Researcher: The binder covers a mostly helical surface on a bacterial DNA-binding protein, where aromatic side chains and a methionine lie among polar and acidic ones.

The target is: MSSNSAQKIANFTVPGIKDASAEEAIKLLGDRMVALIDLSMTLKHVHWNVIGPNFIGVHEMLDPQVDAVRAMTDTIAERIATLGGEPWGTPGAVSSVRRWDDYSLGKATVVEHLGALDKVYSGVNADHRETLQKLAKHDPVSEDILTGDLADLEQFQWFIRAHLESSTGELPTQKATTEKGAARAASNA

The starting minibinder, 90 residues long, is: SEEDELFEFFLDVLPKLPSISRYLRRLFKAMKEDPEYYNEFISLLKELRENGGDKDMFNYVLAKIFYVLTKFNMLDKKRRKARGGSSSRQ

A model of the two together, with the target as the first chain:
């Protein structure tokens, strides 16, 4: 249970934060660090595996998102270290800590992957929002970091949704609860 | 101007979210001070308008626009940090 991707290691933290608050902030940040590492790999996986007519636009669109997510990850890891923690982002740690199933699609069309990615971003963004709210009472600096991340992450999801929204403003993935279901719903729309 | 009208067209064809529109307006304003990004963005907006009748081509151009917006946003953030070092968002 207390085993996650980051733990407080140093006997000290930054001035003005209680040890218990630093410990909780490190734990919460570690969860988000792992989620963003996983997201960056998922985005790259889609980048490699998207096929079909006009796939190249989405193939290229995702790479700056990968770069941005990696920068967010680095900022979080550095905050963990600053608070006296040990950021742990190896593949084994990511796999053992993440709270969601692995990405479901391999080779697939643009709309299939974008439908699935809408669900990936929904999960990441909901958890990021929940976590930043918890951070408010432990470390407002960490809260600010995640707030900035979320602004970008919500825009990335919006870019995904801009490709999926019908001419009448409907989102075909809205009721889907799985990546494969969302991919199927996006394809049938 | 024609370029401002192209940008408003872009906002009109996107899902309406006030926070996103405000964000894009900020980027557009900042982009005017970077001729290479600005000219590429305007060229892509013209392409988007021209391909409004071909859903696959429209979505292809839209993805290229989002690529440019993401790249510029990262650059703009770095520039604001290098200039300010304060809470200012100029």
């Amino acid at each position: 249970m207390s085993s996650n991707s980051a733990q407080k290691i140093a006997n000290f933290t930054v001035p003005g934060i209680k040890d218990a608050s630093a410990e909780e902030a490190i734990k919460l940040l570690g969860d988000r660090m792992v989620a963003l590492i996983d997201l960056s790999m998922t985005l790259k996986h889609v980048h490699w595996n998207v096929i079909g007519p006009n796939f190249i636009g989405v193939h290229e669109m995702l790479d700056p998102q990968v770069d941005a997510v990696r920068a967010m990850t680095d900022t979080i890891a550095e905050r963990i270290a600053t608070l006296g923690g040990e950021p742990w982002g190896t593949p084994g740690a990511v796999s053992s800590v993440r709270r969601w199933d692995d990405y479901s699609l391999g080779k697939a069309t643009v709309v299939e992957h974008l439908g699935a990615l809408d669900k990936v971003y929904s999960g990441v963004n909901a958890d990021h929002r929940e976590t930043l709210q918890k951070l408010a009472k432990h470390d407002p600096v960490s809260e600010d970091i995640l707030t900035g991340d979320l602004a970008d992450l919500e825009q990335f999801q919006w870019f995904i949704r801009a490709h999926l929204e019908s001419s009448t403003g409907e989102l075909p993935t809205q009721k889907a609860t799985t990546e494969k279901g969302a991919a199927r719903a996006a394809s049938n729309a | 101007s024609e370029e401002d009208e192209l940008f408003e067209f872009f906002l009109d064809v996107l899902p309406k979210l006030p926070s996103i529109s405000r964000y894009l307006r900020r980027l557009f304003k900042a982009m005017k001070e970077d001729p290479e990004y600005y000219n590429e963005f305007i060229s892509l907006l013209k392409e988007l308008r021209e391909n409004g009748g071909d859903k696959d081509m429209f979505n292809y151009v839209l993805a290229k626009i989002f690529y440019v917006l993401t790249k510029f946003n990262m650059l703009d953030k770095k520039r604001r940090k290098a200039r300010g070092g304060s809470s200012s968002r100029q």

How do they meet?

Modeller: The binder's fourth helix lies across target residues from N54 to A68 and from D152 to H163, while a loop and the second helix cover the target's W158. Every structure and every effect on binding here is a computer prediction, not a measurement.

Researcher: What does P to V at position 15, in that binder loop, do?

Modeller: It is predicted to be harmless, with no gain, so proline stays. Valine keeps the target's W158 but gives up A162 and E165, suggesting those outer contacts are dispensable here.

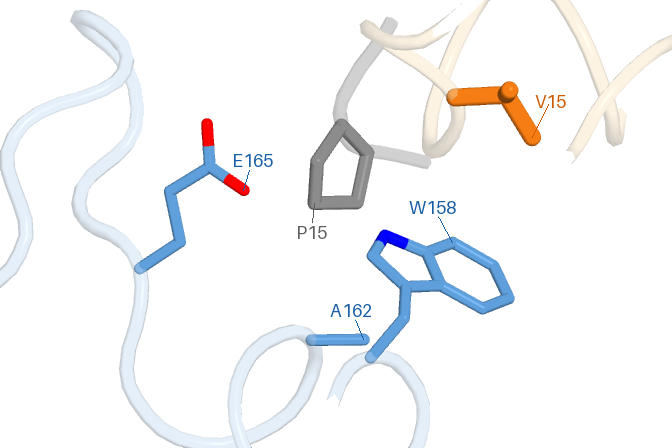
P to V at position 15 beside target W158, A162 and E165, with the old side chain gray, the new one orange and target residues blue. Dashes in these pictures mark polar contacts in a single prediction; the description keeps to bonds found in a majority of the models.

Researcher: And M to Q at position 57, in the fourth helix?

Modeller: The predicted effect is neutral, and methionine remains. Neither side chain makes lasting contact with the target.

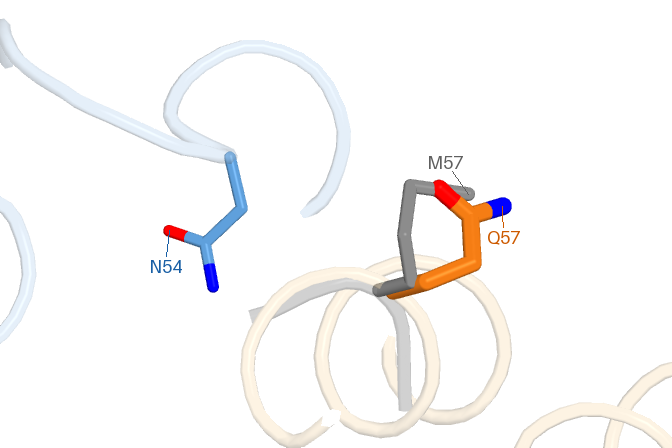
M to Q at position 57, with target N54.

Researcher: What about A to S at position 63, along the same helix?

Modeller: That is predicted to stabilize the complex, and it enters the working design. Serine rests against the target's G57, V58 and M61 as alanine does, and adds a hydrogen bond to H163. Its hydroxyl probably supplies a polar partner for little extra bulk.

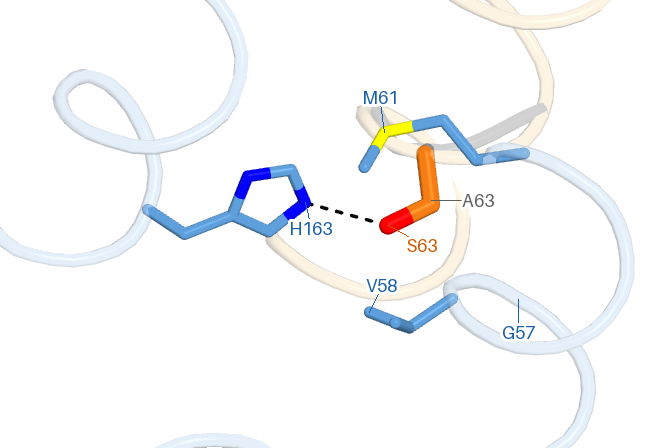
A to S at position 63, with target G57, V58, M61 and H163.

Researcher: The next step pairs Y to R at position 23, in the second helix, with Y to R at position 67, in the fourth. What follows?

Modeller: Together they are predicted to be helpful, and both are kept. Where tyrosine leans on the target's Q155, binder R23 hydrogen-bonds to it and to the A151 backbone, and forms a salt bridge with D152. Binder R67 retains the target's E60 and P64 but loses M61. Positive charge plausibly suits these acidic surroundings, though neither change can be credited alone.

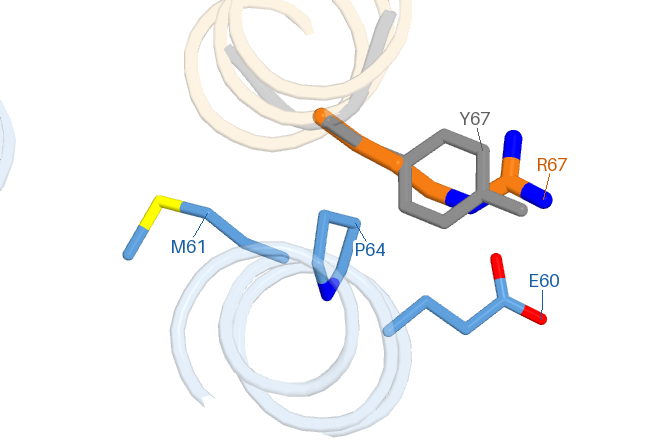
Y to R at position 67, with target E60, M61 and P64.

Researcher: How does T to N at position 70, in the fourth helix, fare?

Modeller: It is predicted to be very harmful, so threonine stays. Asparagine still meets the target's P64 and F156, but binder N59 loses a hydrogen bond to the target's H163 backbone, and binder L69 and M74 leave target F159 and D67, respectively. A more polar side chain without threonine's methyl may seat the helix differently.

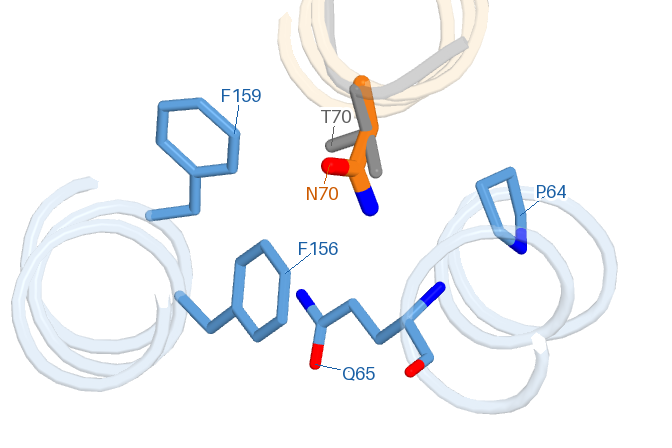
T to N at position 70, with target P64, Q65, F156 and F159.

Researcher: And Y to T at position 60, earlier in that helix?

Modeller: This change is predicted to be harmless but is not adopted. Tyrosine's packing against the target's N54, I56 and G57 gives way to a hydrogen bond with N54, and binder N59 loses its bond to the target's H163 backbone. Gain and losses may roughly cancel.

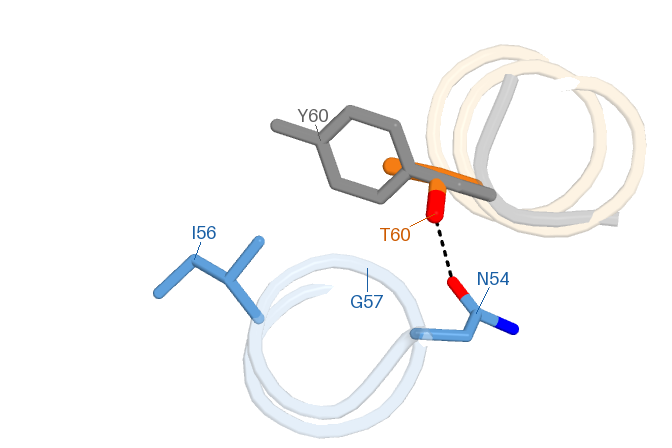
Y to T at position 60, with target N54, I56 and G57.

Researcher: What happens with S to R at position 63?

Modeller: Arginine is predicted to destabilize the complex greatly, and serine remains. It still hydrogen-bonds to the target's H163, but binder N59 loses its hydrogen bonds to that residue. The long side chain probably crowds a spot where the helices sit close.

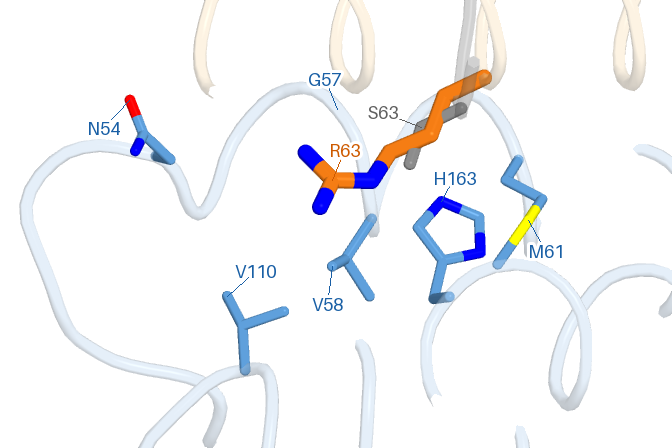
S to R at position 63, with target N54, G57, V58, M61 and H163.

Researcher: Back in the loop, what about L to N at position 17?

Modeller: It is predicted to be helpful and joins the working design. Leucine lies against the target's W158, whereas asparagine only grazes it, so the contacts do not explain the gain.

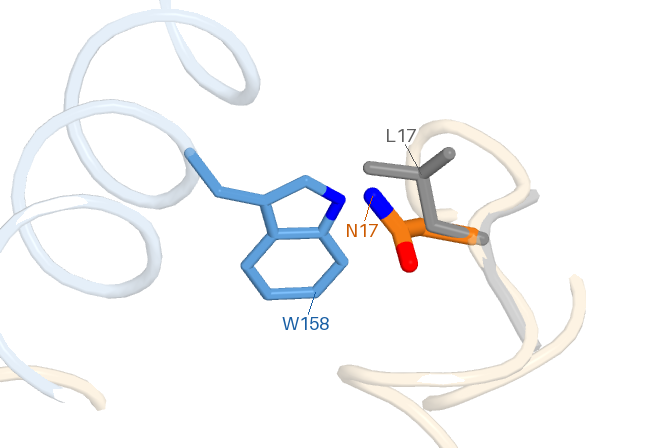
L to N at position 17, with target W158.

Researcher: And F to H at position 66, in the fourth helix?

Modeller: That step is predicted to be severely harmful, so phenylalanine stays. Its ring spans the target's M61, W158, F159, A162 and H163. Histidine keeps only M61 and F159 while adding F156, and new contacts from binder F10 and L62 do not compensate. A smaller, polar ring seems poorly suited to this largely hydrophobic patch.

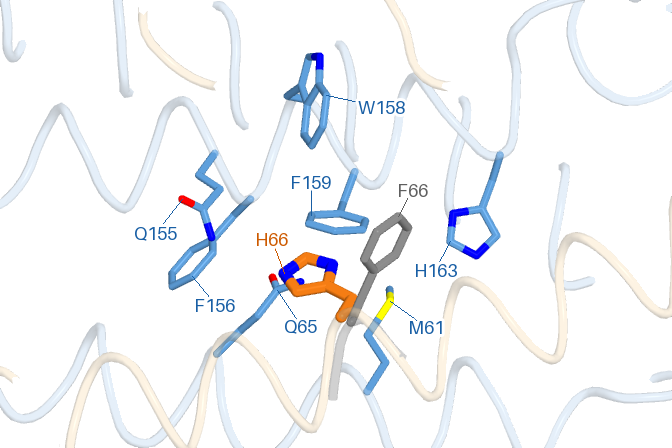
F to H at position 66, with target M61, F156, W158, F159 and H163.

Researcher: What does T to M at position 70 do?

Modeller: A large destabilization is predicted, and the change is dropped. Methionine reaches the target's F159 as well as P64 and F156, but binder L69 loses target F159 and binder N73 loses its hydrogen bond to target D152. Since asparagine also fares badly, threonine's compact, branched shape may matter more than polarity.

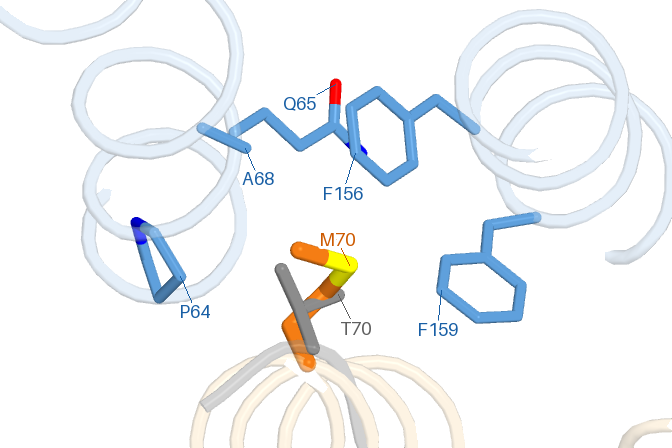
T to M at position 70, with target P64, Q65, A68, F156 and F159.

Researcher: And going back, S to A at position 63?

Modeller: The reversal is predicted to be harmful, so serine is retained. Alanine preserves the packing but cannot hydrogen-bond to the target's H163, and binder N59 loses its bond to that residue's backbone. This supports a role for the hydroxyl.

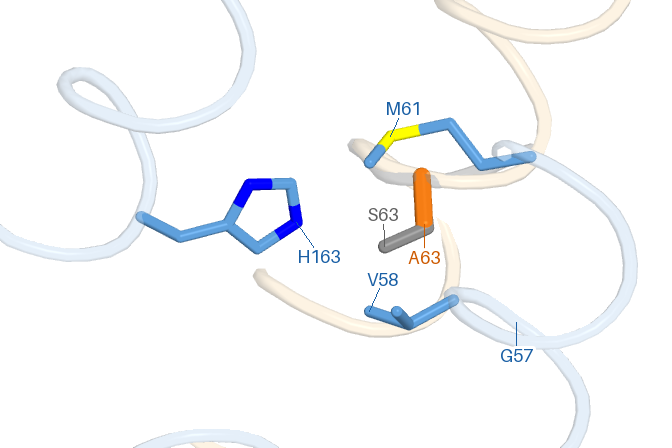
S to A at position 63, with target G57, V58, M61 and H163.

Researcher: What about Y to M at position 60 together with F to L at position 66?

Modeller: The pair is predicted to destabilize the complex, and neither is kept. Methionine holds the target's N54 and I56 but not G57, while leucine holds M61 and F159 but not W158, A162 or H163. Losing the phenylalanine ring is a plausible cause, but this step cannot separate the changes.

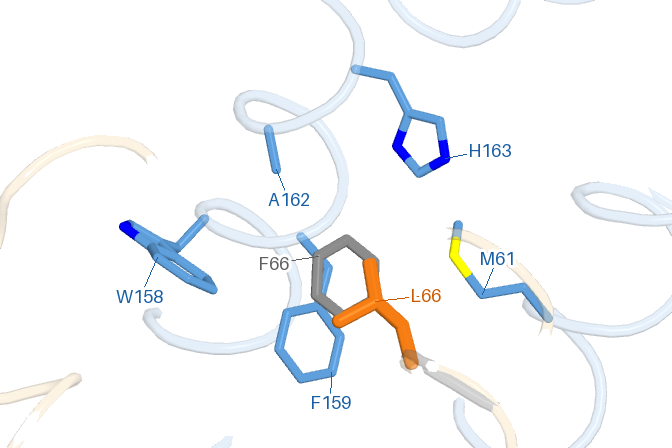
F to L at position 66, with target M61, W158, F159, A162 and H163.

Researcher: And Y to H at position 60 alone?

Modeller: Histidine is predicted to be harmless, without benefit, so tyrosine stays. It touches only the target's N54, suggesting that contact with I56 and G57 from here adds little.

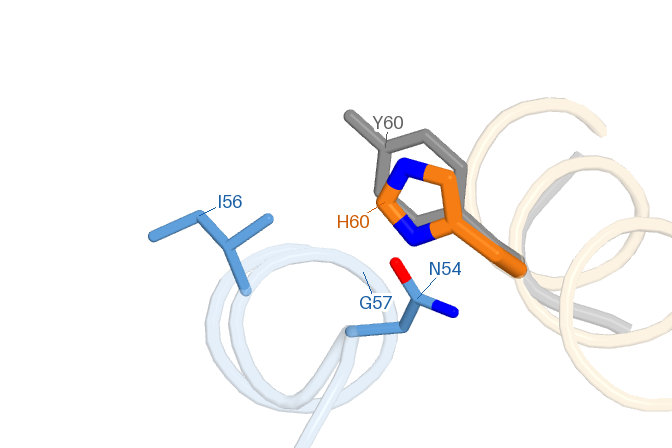
Y to H at position 60, with target N54, I56 and G57.

Researcher: How does S to H at position 63 compare?

Modeller: It is predicted to be very harmful and is set aside. Histidine keeps serine's contacts, including the hydrogen bond, yet binder N59 loses its bonds to target H163 and binder Y60 leaves target N54. As with arginine, bulk is the likely problem.

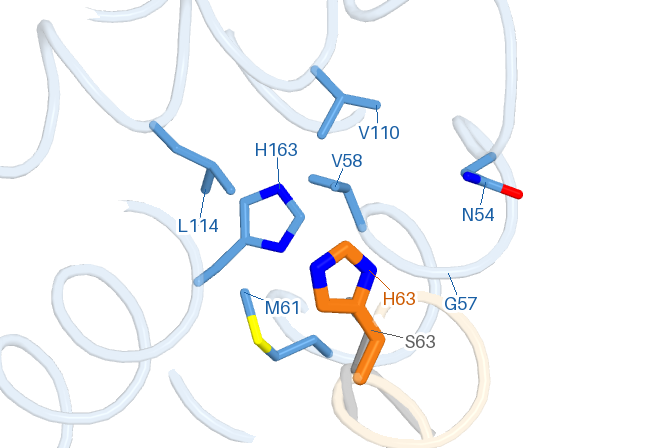
S to H at position 63, with target N54, G57, V58, M61 and H163.

Researcher: What of E to K at position 33, in the second helix, with R to S at position 83, in the fourth?

Modeller: Their predicted effect is neutral, leaving the working design unchanged. Neither position engages the target steadily, before or after.

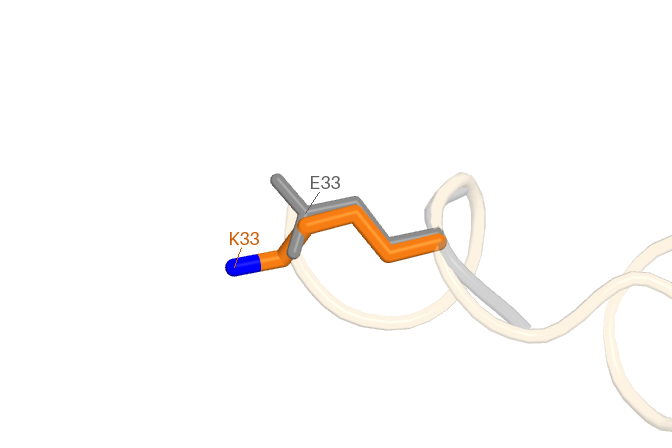
E to K at position 33, with no target residue near enough to show.

Researcher: And L to V at position 14, in the loop?

Modeller: Valine is predicted to stabilize the complex and is carried forward. Both side chains rest on the target's W158, so the contacts leave the gain unexplained, although a shorter, branched residue might steady the loop.

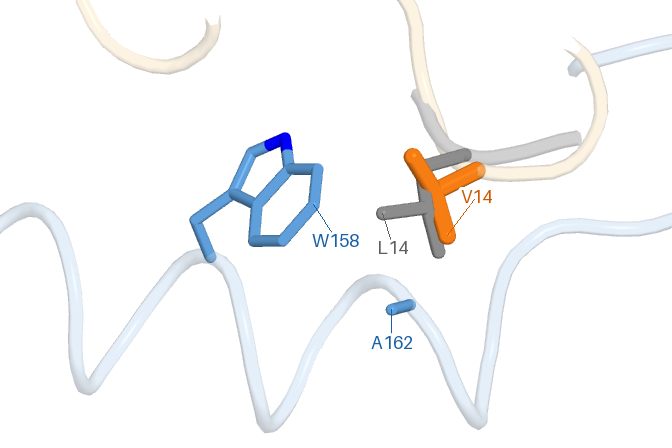
L to V at position 14, with target W158 and A162.

Researcher: Which design comes out best overall?

Modeller: The one carrying V14, N17, R23, S63 and R67, which together are predicted to stabilize the complex greatly relative to the start, with a confidently modelled interface.

Its sequence is: SEEDELFEFFLDVVPKNPSISRRLRRLFKAMKEDPEYYNEFISLLKELRENGGDKDMFNYVLSKIFRVLTKFNMLDKKRRKARGGSSSRQ

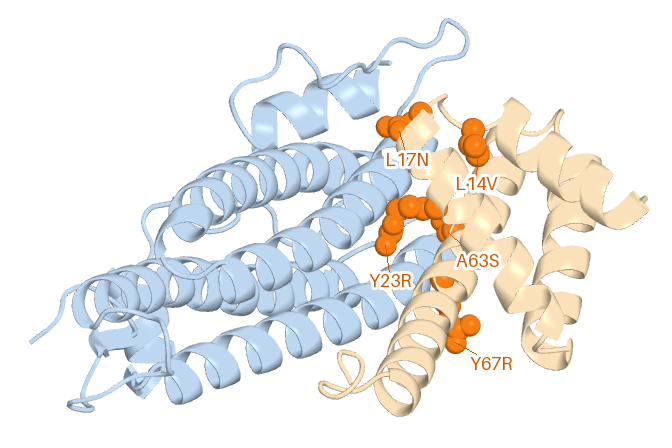
The final complex, with the target pale blue, the binder pale orange and side chains that differ from the start as orange spheres.

Researcher: So what does this target want from a binder?

Modeller: The predictions favor a closely seated helix with phenylalanine at 66 against the target's hydrophobic patch, compact threonine at 70 against P64 and F156, and a small hydrogen-bonding serine at 63 that shares the target's H163 with binder N59. They also favor arginines at 23 and 67, judged only as a pair, near the target's D152 and E60, and valine at 14 and asparagine at 17 in the loop beside its W158. Binder positions 15 and 60 tolerate the single changes tried. The things to avoid are bulk at 63, longer side chains at 70, and a smaller, polar ring at 66.